The starting design was an antibody Fv, modelled against a DUF2795 domain-containing protein from Halococcus with its light chain on the target's helices and its heavy chain mainly on the loops. Every structure and binding effect described here was computed, not measured.

Target: MQEVKLGRIAPVLAELEYPISREAVVDQLGETTVLLADGKVNFGDLIDEANEETFDSHDSLLLETMNLLPRHAVGEPYQSEGEG

Starting design: VH: DVQLQESGPSLVKPSQTLSLTCSVTGDSVTSDYWSWIRKFPGNRLEYMGYVGSSGGAYYNPSLKSRISITRDTSKNQYYLDLNSVTTEDTATYYCANHRLFYWGQGTLVTVSA VL: DIVLTQSPATLSVTPGNSVSLSCRASQSVYIMLHWYQQKSHESPRLLIKYATQRESGIPSRFRGRGRGTRFRLSINSVETEDFGMYFCQQSLDLPYTFGGGTKLEIK

Modelled complex:
Amino acid sequence: MQEVKLGRIAPVLAELEYPISREAVVDQLGETTVLLADGKVNFGDLIDEANEETFDSHDSLLLETMNLLPRHAVGEPYQSEGEG
Amino acid sequence: DVQLQESGPSLVKPSQTLSLTCSVTGDSVTSDYWSWIRKFPGNRLEYMGYVGSSGGAYYNPSLKSRISITRDTSKNQYYLDLNSVTTEDTATYYCANHRLFYWGQGTLVTVSA
Amino acid sequence: DIVLTQSPATLSVTPGNSVSLSCRASQSVYIMLHWYQQKSHESPRLLIKYATQRESGIPSRFRGRGRGTRFRLSINSVETEDFGMYFCQQSLDLPYTFGGGTKLEIK
């Protein structure tokens, strides 16, 4: 099981080999939890809602991920330069 | 449809606190994150921060000691307080949702003696 | 902070011609780059989200492309209503940052 802050999801998705099927994304990342500023979402559950059966590129998967997230989803302040 | 409307004074004196209200209609203030952005003369935009669904906030580090963003769920409003203003804080202030997809009309605030 | 640099600062065009506006990021923002139009005395209007996705109601003559550090907004056959300021904005890291803008004006 892996937990990934929303602001770090892009590099995690970049590690997949594209093109990739939705099923393979779920197989590889389906137990990943995406951490939000005030909540969590399971990535497998999220991607299971996608309309696309295949993602041709990192960009296409990332776009679908952002479009599937609840509209109130906000990344944690870690992405902020403000501070560690 | 979600609508955002800024209100507050258009003139603030240096060293005072700039206080603005954003009224949210068509959505609950608790169902999204809500942002403040400002546009300086010369077309520079600055993201100021947000208040979240649980009431927690994020502030741009450039403003951290001076800024407060809060909400009032009973009035369906959220607020900007910017302390110790100078003429460099003269700008048009906008409220927007977290992703910046919906913006208010903006309100010009001039900081002048 | 991630710096976004827009060029040119001003672009003069005759209606009917096509233009392309540039936005460069100081580090990769992947596709987390959005485009806005702002006319005088109006609030910003979202045109393109996530580099390429046109917002509902935006004419098809607006097209975004790019990824990583280089992005472009193209407007085919500019119409008189298109004149105004255009801004790019990144949403990879907080604080979100904006480009300095490109003014599109009638030639």

Numbering runs sequentially along each chain. Antibody residues are marked heavy or light, and all others belong to the target.

On the helices, light Y30 lay against A10, P11 and H58, while light I31, M32 and Y50 covered a hydrophobic patch formed by L62, L63 and M66. Light Q53 hydrogen-bonded to N67, and light R67 formed a salt bridge with D59. On the loops, heavy D27 and D32 paired with R71, heavy Y33 and S53 hydrogen-bonded to D38, and heavy Y33, Y50 and H98 gathered around V74. Heavy R99 bonded to the backbone of M66 and P70.

## Variant 1

Heavy Y58T and light L94Y replaced residues that grazed P77 and Q79, respectively. The variant was predicted to bind about as tightly as the starting design, which remained the working design. Heavy T58 bonded to the P77 backbone, but light Y94 found no lasting partner. The pose shifted, and heavy H98 and R99 lost backbone bonds to A73 and P70, so gains and losses may have cancelled.

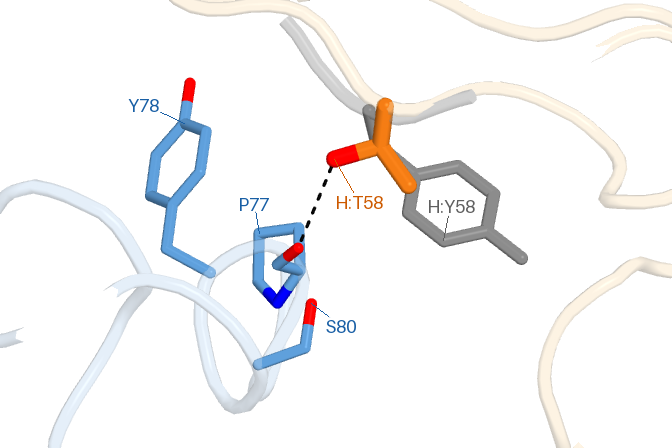
Heavy Y58T is shown near P77, Y78 and S80, with the old side chain gray, the new one orange and target residues blue. Throughout, dashed lines are the polar contacts of just the one model drawn; a bond that most other predictions lack is treated as absent in the text.

## Variant 2

Heavy S54N, G56S and Y58T altered CDR-H2, where the serine brushed D38, the glycine had no steady contact and the tyrosine grazed P77. Placed in the working design, they left predicted binding about where it was and were not kept. None of the new residues engaged the target steadily, which probably explains the indifference.

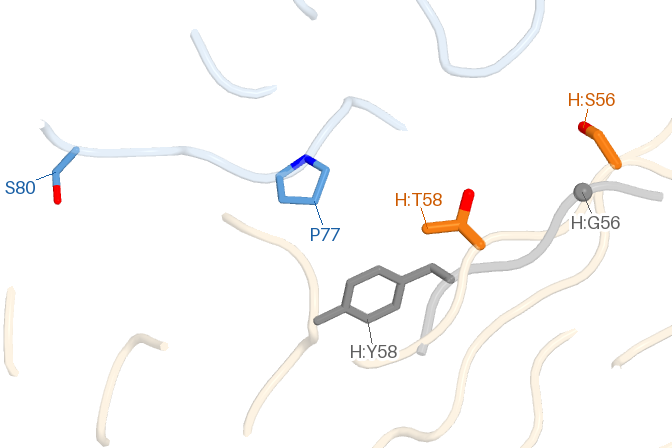
Heavy Y58T and G56S are shown with target P77 and S80.

## Variant 3

Light Y30Q, K49H and Q53N changed the ring on A10, P11 and H58, a framework lysine without steady contact, and the glutamine bonded to N67. With these in place, predicted binding fell sharply. No reliable pose emerged. Losing the ring's broad packing surface is a plausible cause, although the other mutations may have contributed.

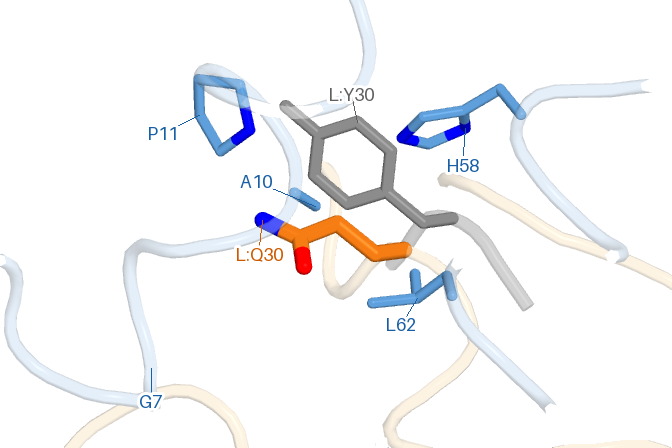
Light Y30Q is shown with target G7, A10, P11, H58 and L62.

## Variant 4

Heavy S54N was combined with light S91V and L94Y. Heavy S54 had brushed D38 and light L94 had brushed Q79, while light S91 had no regular partner. The modelled complex bound more tightly, and this variant became the working design.

Heavy N54 hydrogen-bonded to Y78 and light Y94 lay against E76 and P77, perhaps outweighing the lost backbone bonds from heavy H98 to A73 and heavy R99 to M66. Light V91 made no steady contact. The other two mutations had each appeared without benefit alongside heavy Y58T, so context probably mattered.

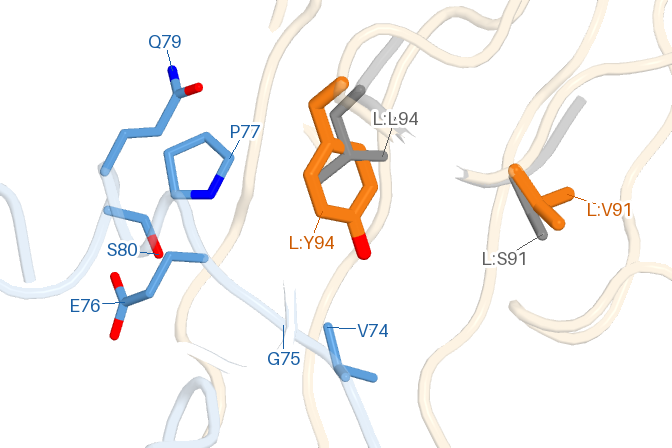
Light L94Y and S91V are shown with target V74 through P77, Q79 and S80.

## Variant 5

Heavy Y33A removed a ring that contacted A37, D38 and V74 and hydrogen-bonded to D38. Heavy A57T changed a residue whose backbone bonded to S80. Together they shifted predicted binding favorably and were carried forward.

Heavy A33 only skimmed H72 and V74, and heavy T57 skimmed P77 and Y78. Heavy N54 now rested on D38, while heavy R99 exchanged a backbone bond to R71 for one to M66. Removing the bulky ring may have let neighboring residues settle, but the contacts do not clearly explain the gain.

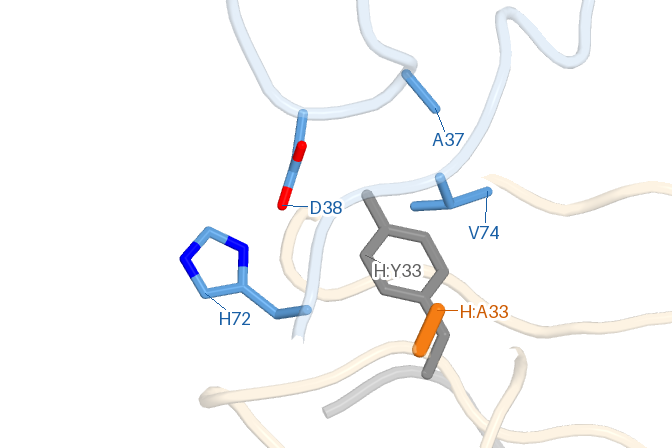
Heavy Y33A is shown with target A37, D38, H72 and V74.

## Variant 6

Heavy Y50T, light Y50G and light Y94M replaced three tyrosines. The first lay on V74 and bonded to the G75 backbone, the second covered L63 and M66, and the third now only grazed V74 and G75. With these mutations, computed binding fell. Heavy T50 lost steady contact and light G50 scarcely reached L63. New contacts, including light M94 against E76, apparently could not repay the lost aromatic packing.

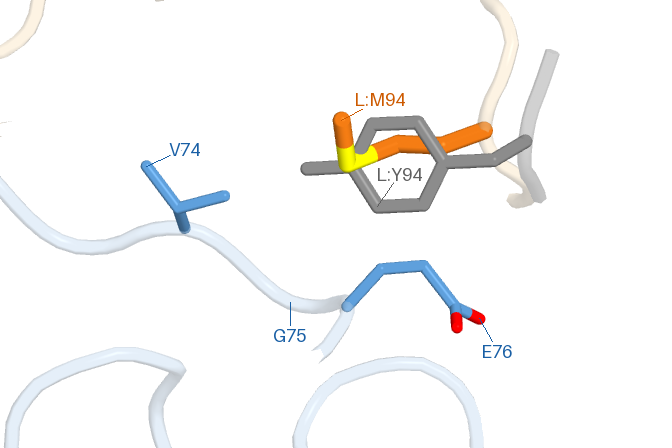
Light Y94M is shown with target V74, G75 and E76.

## Variant 7

Light Y30E replaced the ring on A10, P11 and H58, while heavy F101Q and light V91S changed residues without steady target contacts. The variant was predicted to bind far less tightly than the working design. Light E30 retained only A10, and heavy R99 lost its bond to M66. A carboxylate is probably a poor substitute for a ring against alanine and proline, though the other mutations may have acted indirectly.

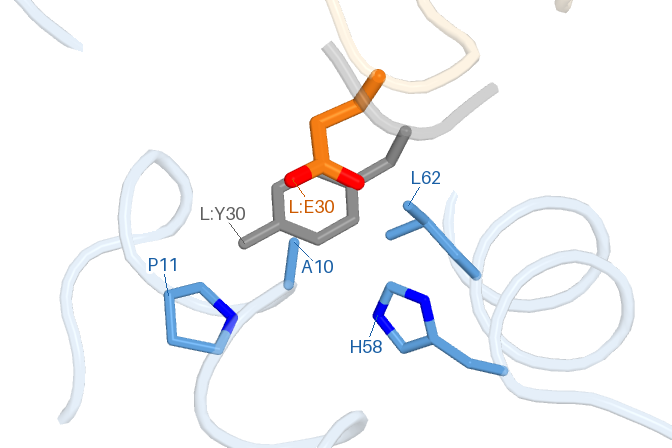
Light Y30E is shown with target A10, P11, H58 and L62.

## Variant 8

Light I31L changed the side chain on D59, L62 and L63, and light Y94T removed a ring skimming V74 and G75. The pair shifted predicted binding very unfavorably. Light L31 missed L62, and light T94 had no steady partner. Light R67 also lost its packing on D59, and heavy R99 its bond to M66. Leucine and isoleucine differ only in branching, so this patch may select for shape as well as hydrophobicity.

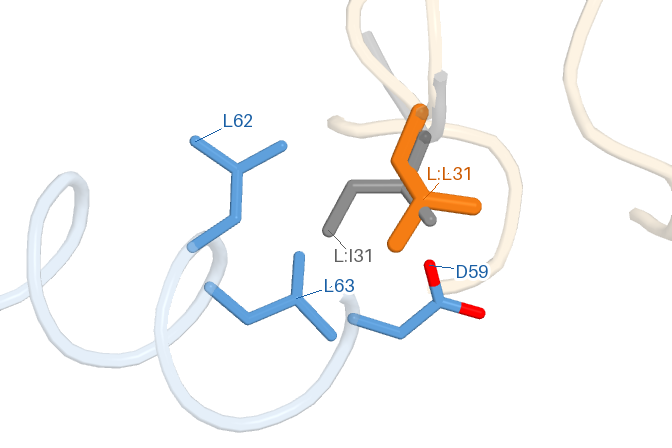
Light I31L is shown with target D59, L62 and L63.

## Variant 9

Heavy D27K reversed the charge paired with R71, and light Q53E made an acid of a residue lightly touching L63 and N67. With both in place, predicted binding dropped steeply. The complex could not be placed with confidence. Repulsion between the new lysine and R71 is a likely contributor.

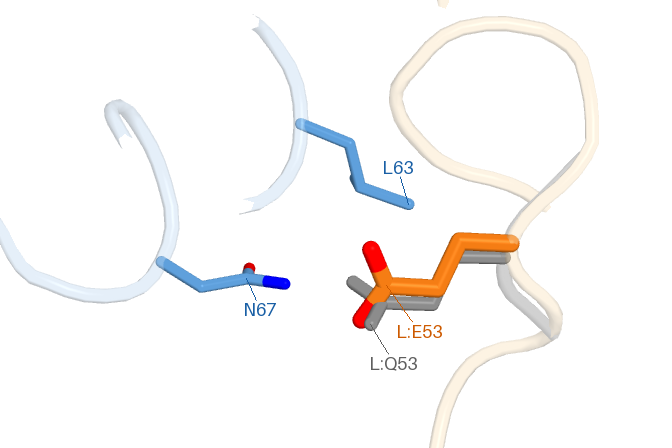
Light Q53E is laid onto the earlier design's pose beside target L63 and N67.

## Variant 10

Heavy R99S replaced the arginine bonded to the M66 and P70 backbone. It came with light L92F, at a residue grazing G7 and A10, and light D93N, at one without steady contact. The variant was expected to bind much less tightly than the working design, and its pose was uncertain. Serine is probably too short to reach the backbone groups that arginine held.

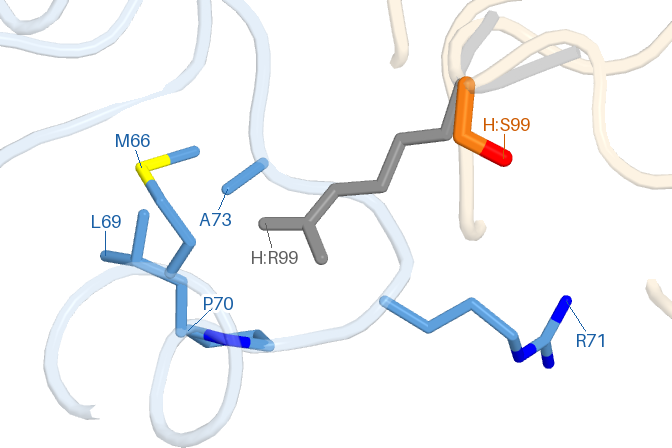
Heavy R99S is laid onto the earlier design's pose with target M66, L69, P70, R71 and A73.

## Variant 11

Heavy S31Q changed a residue brushing H72, and light I31R changed the one seated on D59, L62 and L63. In the working design, they moved predicted binding strongly for the worse, leaving no dependable pose. Although arginine might pair with D59, its long, charged side chain probably suited the leucines poorly.

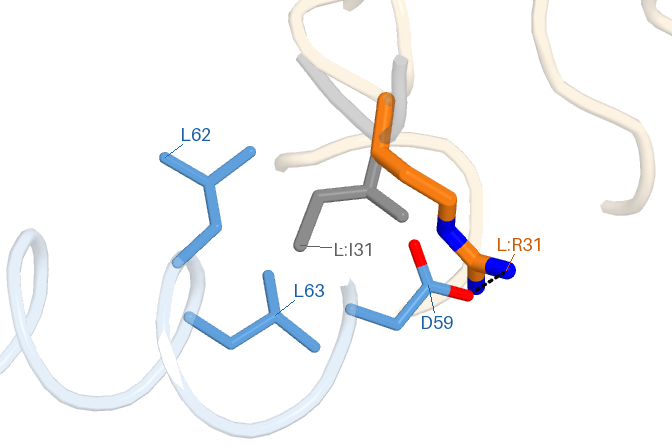
Light I31R is shown with target D59, L62 and L63.

## Variant 12

Heavy T57A, heavy R99Q and light Y30E altered, respectively, a slight contact with P77 and Y78, the backbone bonds to M66 and P70, and the packing on A10, P11 and H58. With all three present, computed binding fell greatly. No pose was trustworthy, but the variant may have weakened an anchor on each antibody chain at once.

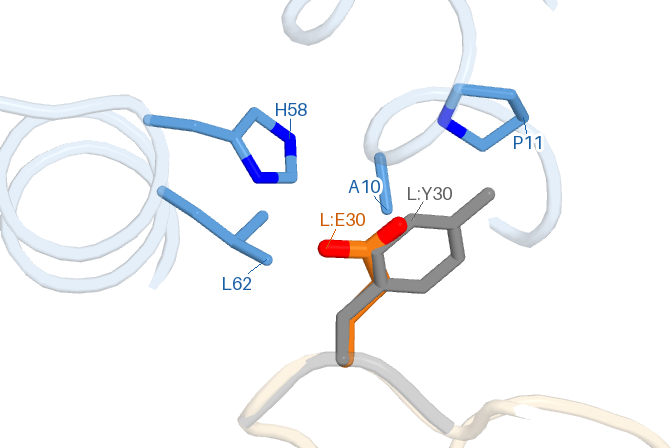
Light Y30E is laid onto the earlier design's pose with target A10, P11, H58 and L62.

## Variant 13

Heavy D27Y and H98Y replaced the salt-bridge partner of R71 and a histidine resting on V74. The modelled complex bound less tightly than that of the working design. Heavy Y98 still met V74, while heavy Y27 lay against R71 and hydrogen-bonded to it. A neutral contact with this arginine may be worth less than a charge pair.

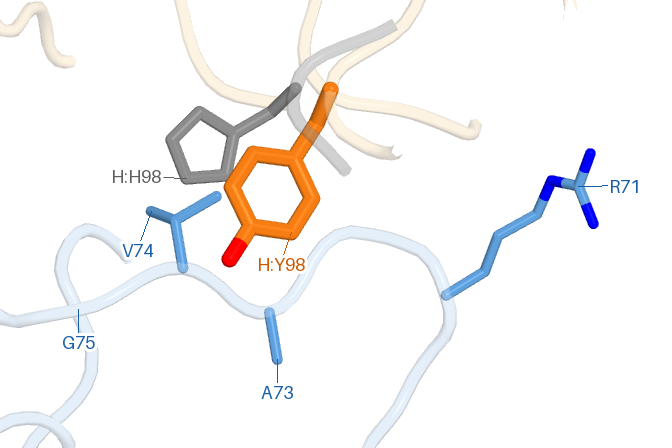
Heavy H98Y is shown with target R71, A73, V74 and G75.

## Variant 14

Heavy Y59E changed a residue with no regular partner, and light Q53Y enlarged one grazing L63 and N67. Together they shifted predicted binding unfavorably. Heavy E59 just reached Q79, and light Y53 made no steady contact. The pose moved and heavy S53 lost its bond to D38, which may account for the decline.

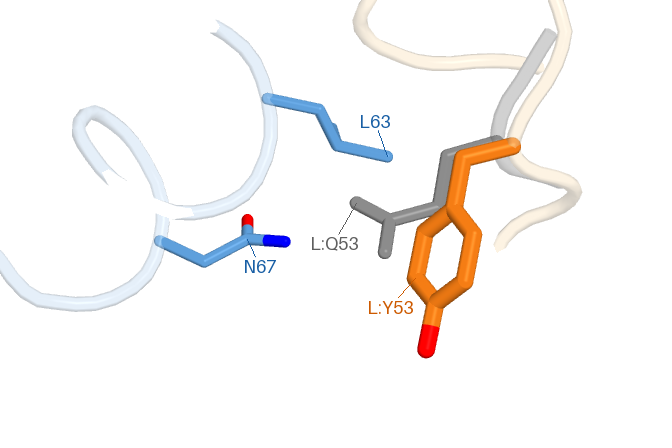
Light Q53Y is shown with target L63 and N67.

## Variant 15

Heavy R99L replaced the arginine bonded to M66 and P70, and light Y30H put a smaller ring at the position facing A10, P11 and H58. With these in place, predicted binding fell sharply, and no reliable pose was found. A leucine side chain cannot donate hydrogen bonds, and histidine offers less nonpolar surface than tyrosine, so either could be responsible.

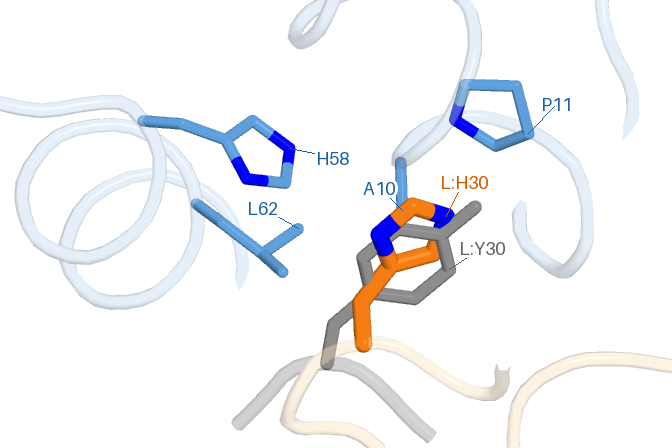
Light Y30H is shown with target A10, P11, H58 and L62.

## Variant 16

Heavy Y50L replaced the tyrosine that lay on V74 and bonded to the G75 backbone, while light T52I changed a residue without steady contact. The variant was predicted to bind more tightly and became the working design.

Heavy L50 fitted against V74 and Y78, and light I52 reached L63. Heavy T57 gained hydrogen bonds to Q79 and S80, and the heavy Y59 backbone bonded to Q79. Unlike the threonine in variant 6, leucine preserved the contact with V74, perhaps while letting the loop draw closer. The isoleucine may have helped by covering more of the hydrophobic patch.

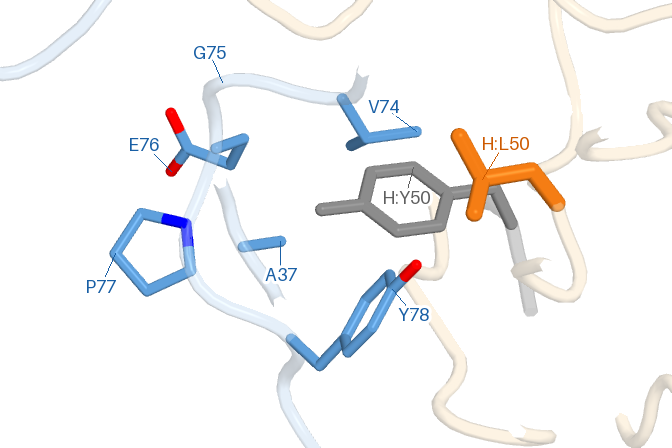
Heavy Y50L is shown with target A37 and V74 through Y78.

## Variant 17

Light I31S, K49R and Y50K changed the isoleucine on D59, L62 and L63, a lysine brushing N67, and the tyrosine on L63 and M66. Placed in the working design, they caused a large unfavorable shift in predicted binding. The pose was unresolved, plausibly because serine and lysine made poor partners for the nonpolar helix face.

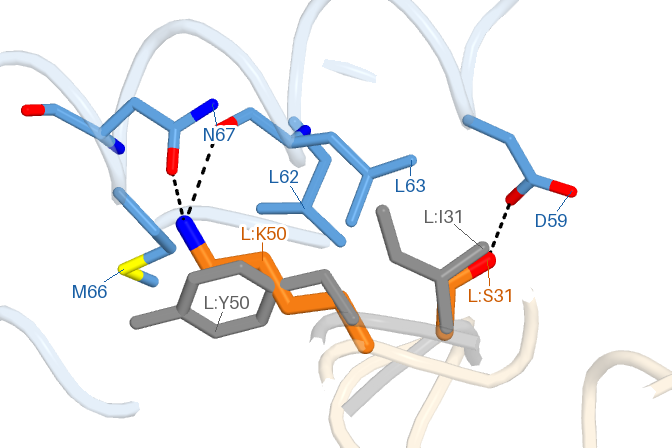
Light Y50K and I31S are shown with target D59, L62, L63, M66 and N67.

## The final design and what the predictions favored

Variant 16 was the best design overall, carrying heavy Y33A, Y50L, S54N and A57T with light T52I, S91V and L94Y. It was predicted to bind far better than the starting design, through a confidently modelled interface.

Final design: VH: DVQLQESGPSLVKPSQTLSLTCSVTGDSVTSDAWSWIRKFPGNRLEYMGLVGSNGGTYYNPSLKSRISITRDTSKNQYYLDLNSVTTEDTATYYCANHRLFYWGQGTLVTVSA VL: DIVLTQSPATLSVTPGNSVSLSCRASQSVYIMLHWYQQKSHESPRLLIKYAIQRESGIPSRFRGRGRGTRFRLSINSVETEDFGMYFCQQVLDYPYTFGGGTKLEIK

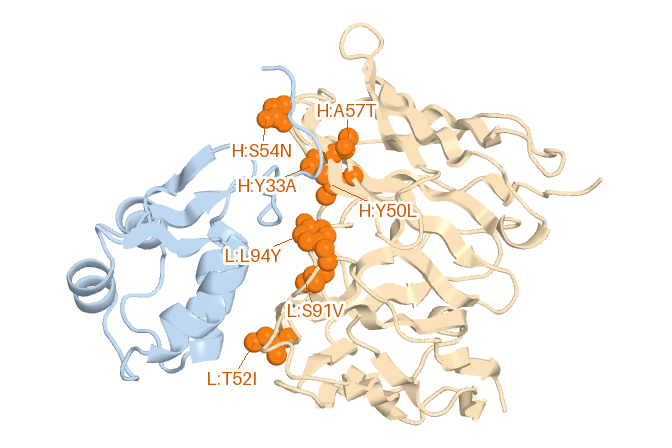
The whole final complex is shown with the target pale blue, the binder pale orange and side chains that differ from the start as orange spheres.

Because mutations always came in groups, preferences at single positions remain inferences. On the helices, the predictions favored tyrosine at light 30 against A10, P11 and H58, isoleucine at light 31 against D59, L62 and L63, and further hydrophobic cover from light M32, Y50 and I52. Light Q53 and R67 supplied polar partners for N67 and D59 at the edges.

On the loops, they favored arginine at heavy 99 to bond to the M66 and P70 backbone, an acid at heavy 27 opposite R71, and leucine at heavy 50 against V74 and Y78. Small polar residues at heavy 53, 54 and 57 provided side-chain or backbone hydrogen bonds to D38 and the target's tail. Alanine sufficed at heavy 33, and tyrosine at light 94 rested on E76.

The changes to avoid were replacements of light Y30, light I31 or heavy R99, since every variant containing one fared far worse in the predictions, even when the substitution was conservative. Variants that gave up heavy D27, light Y50 or light Q53 also consistently lost predicted binding.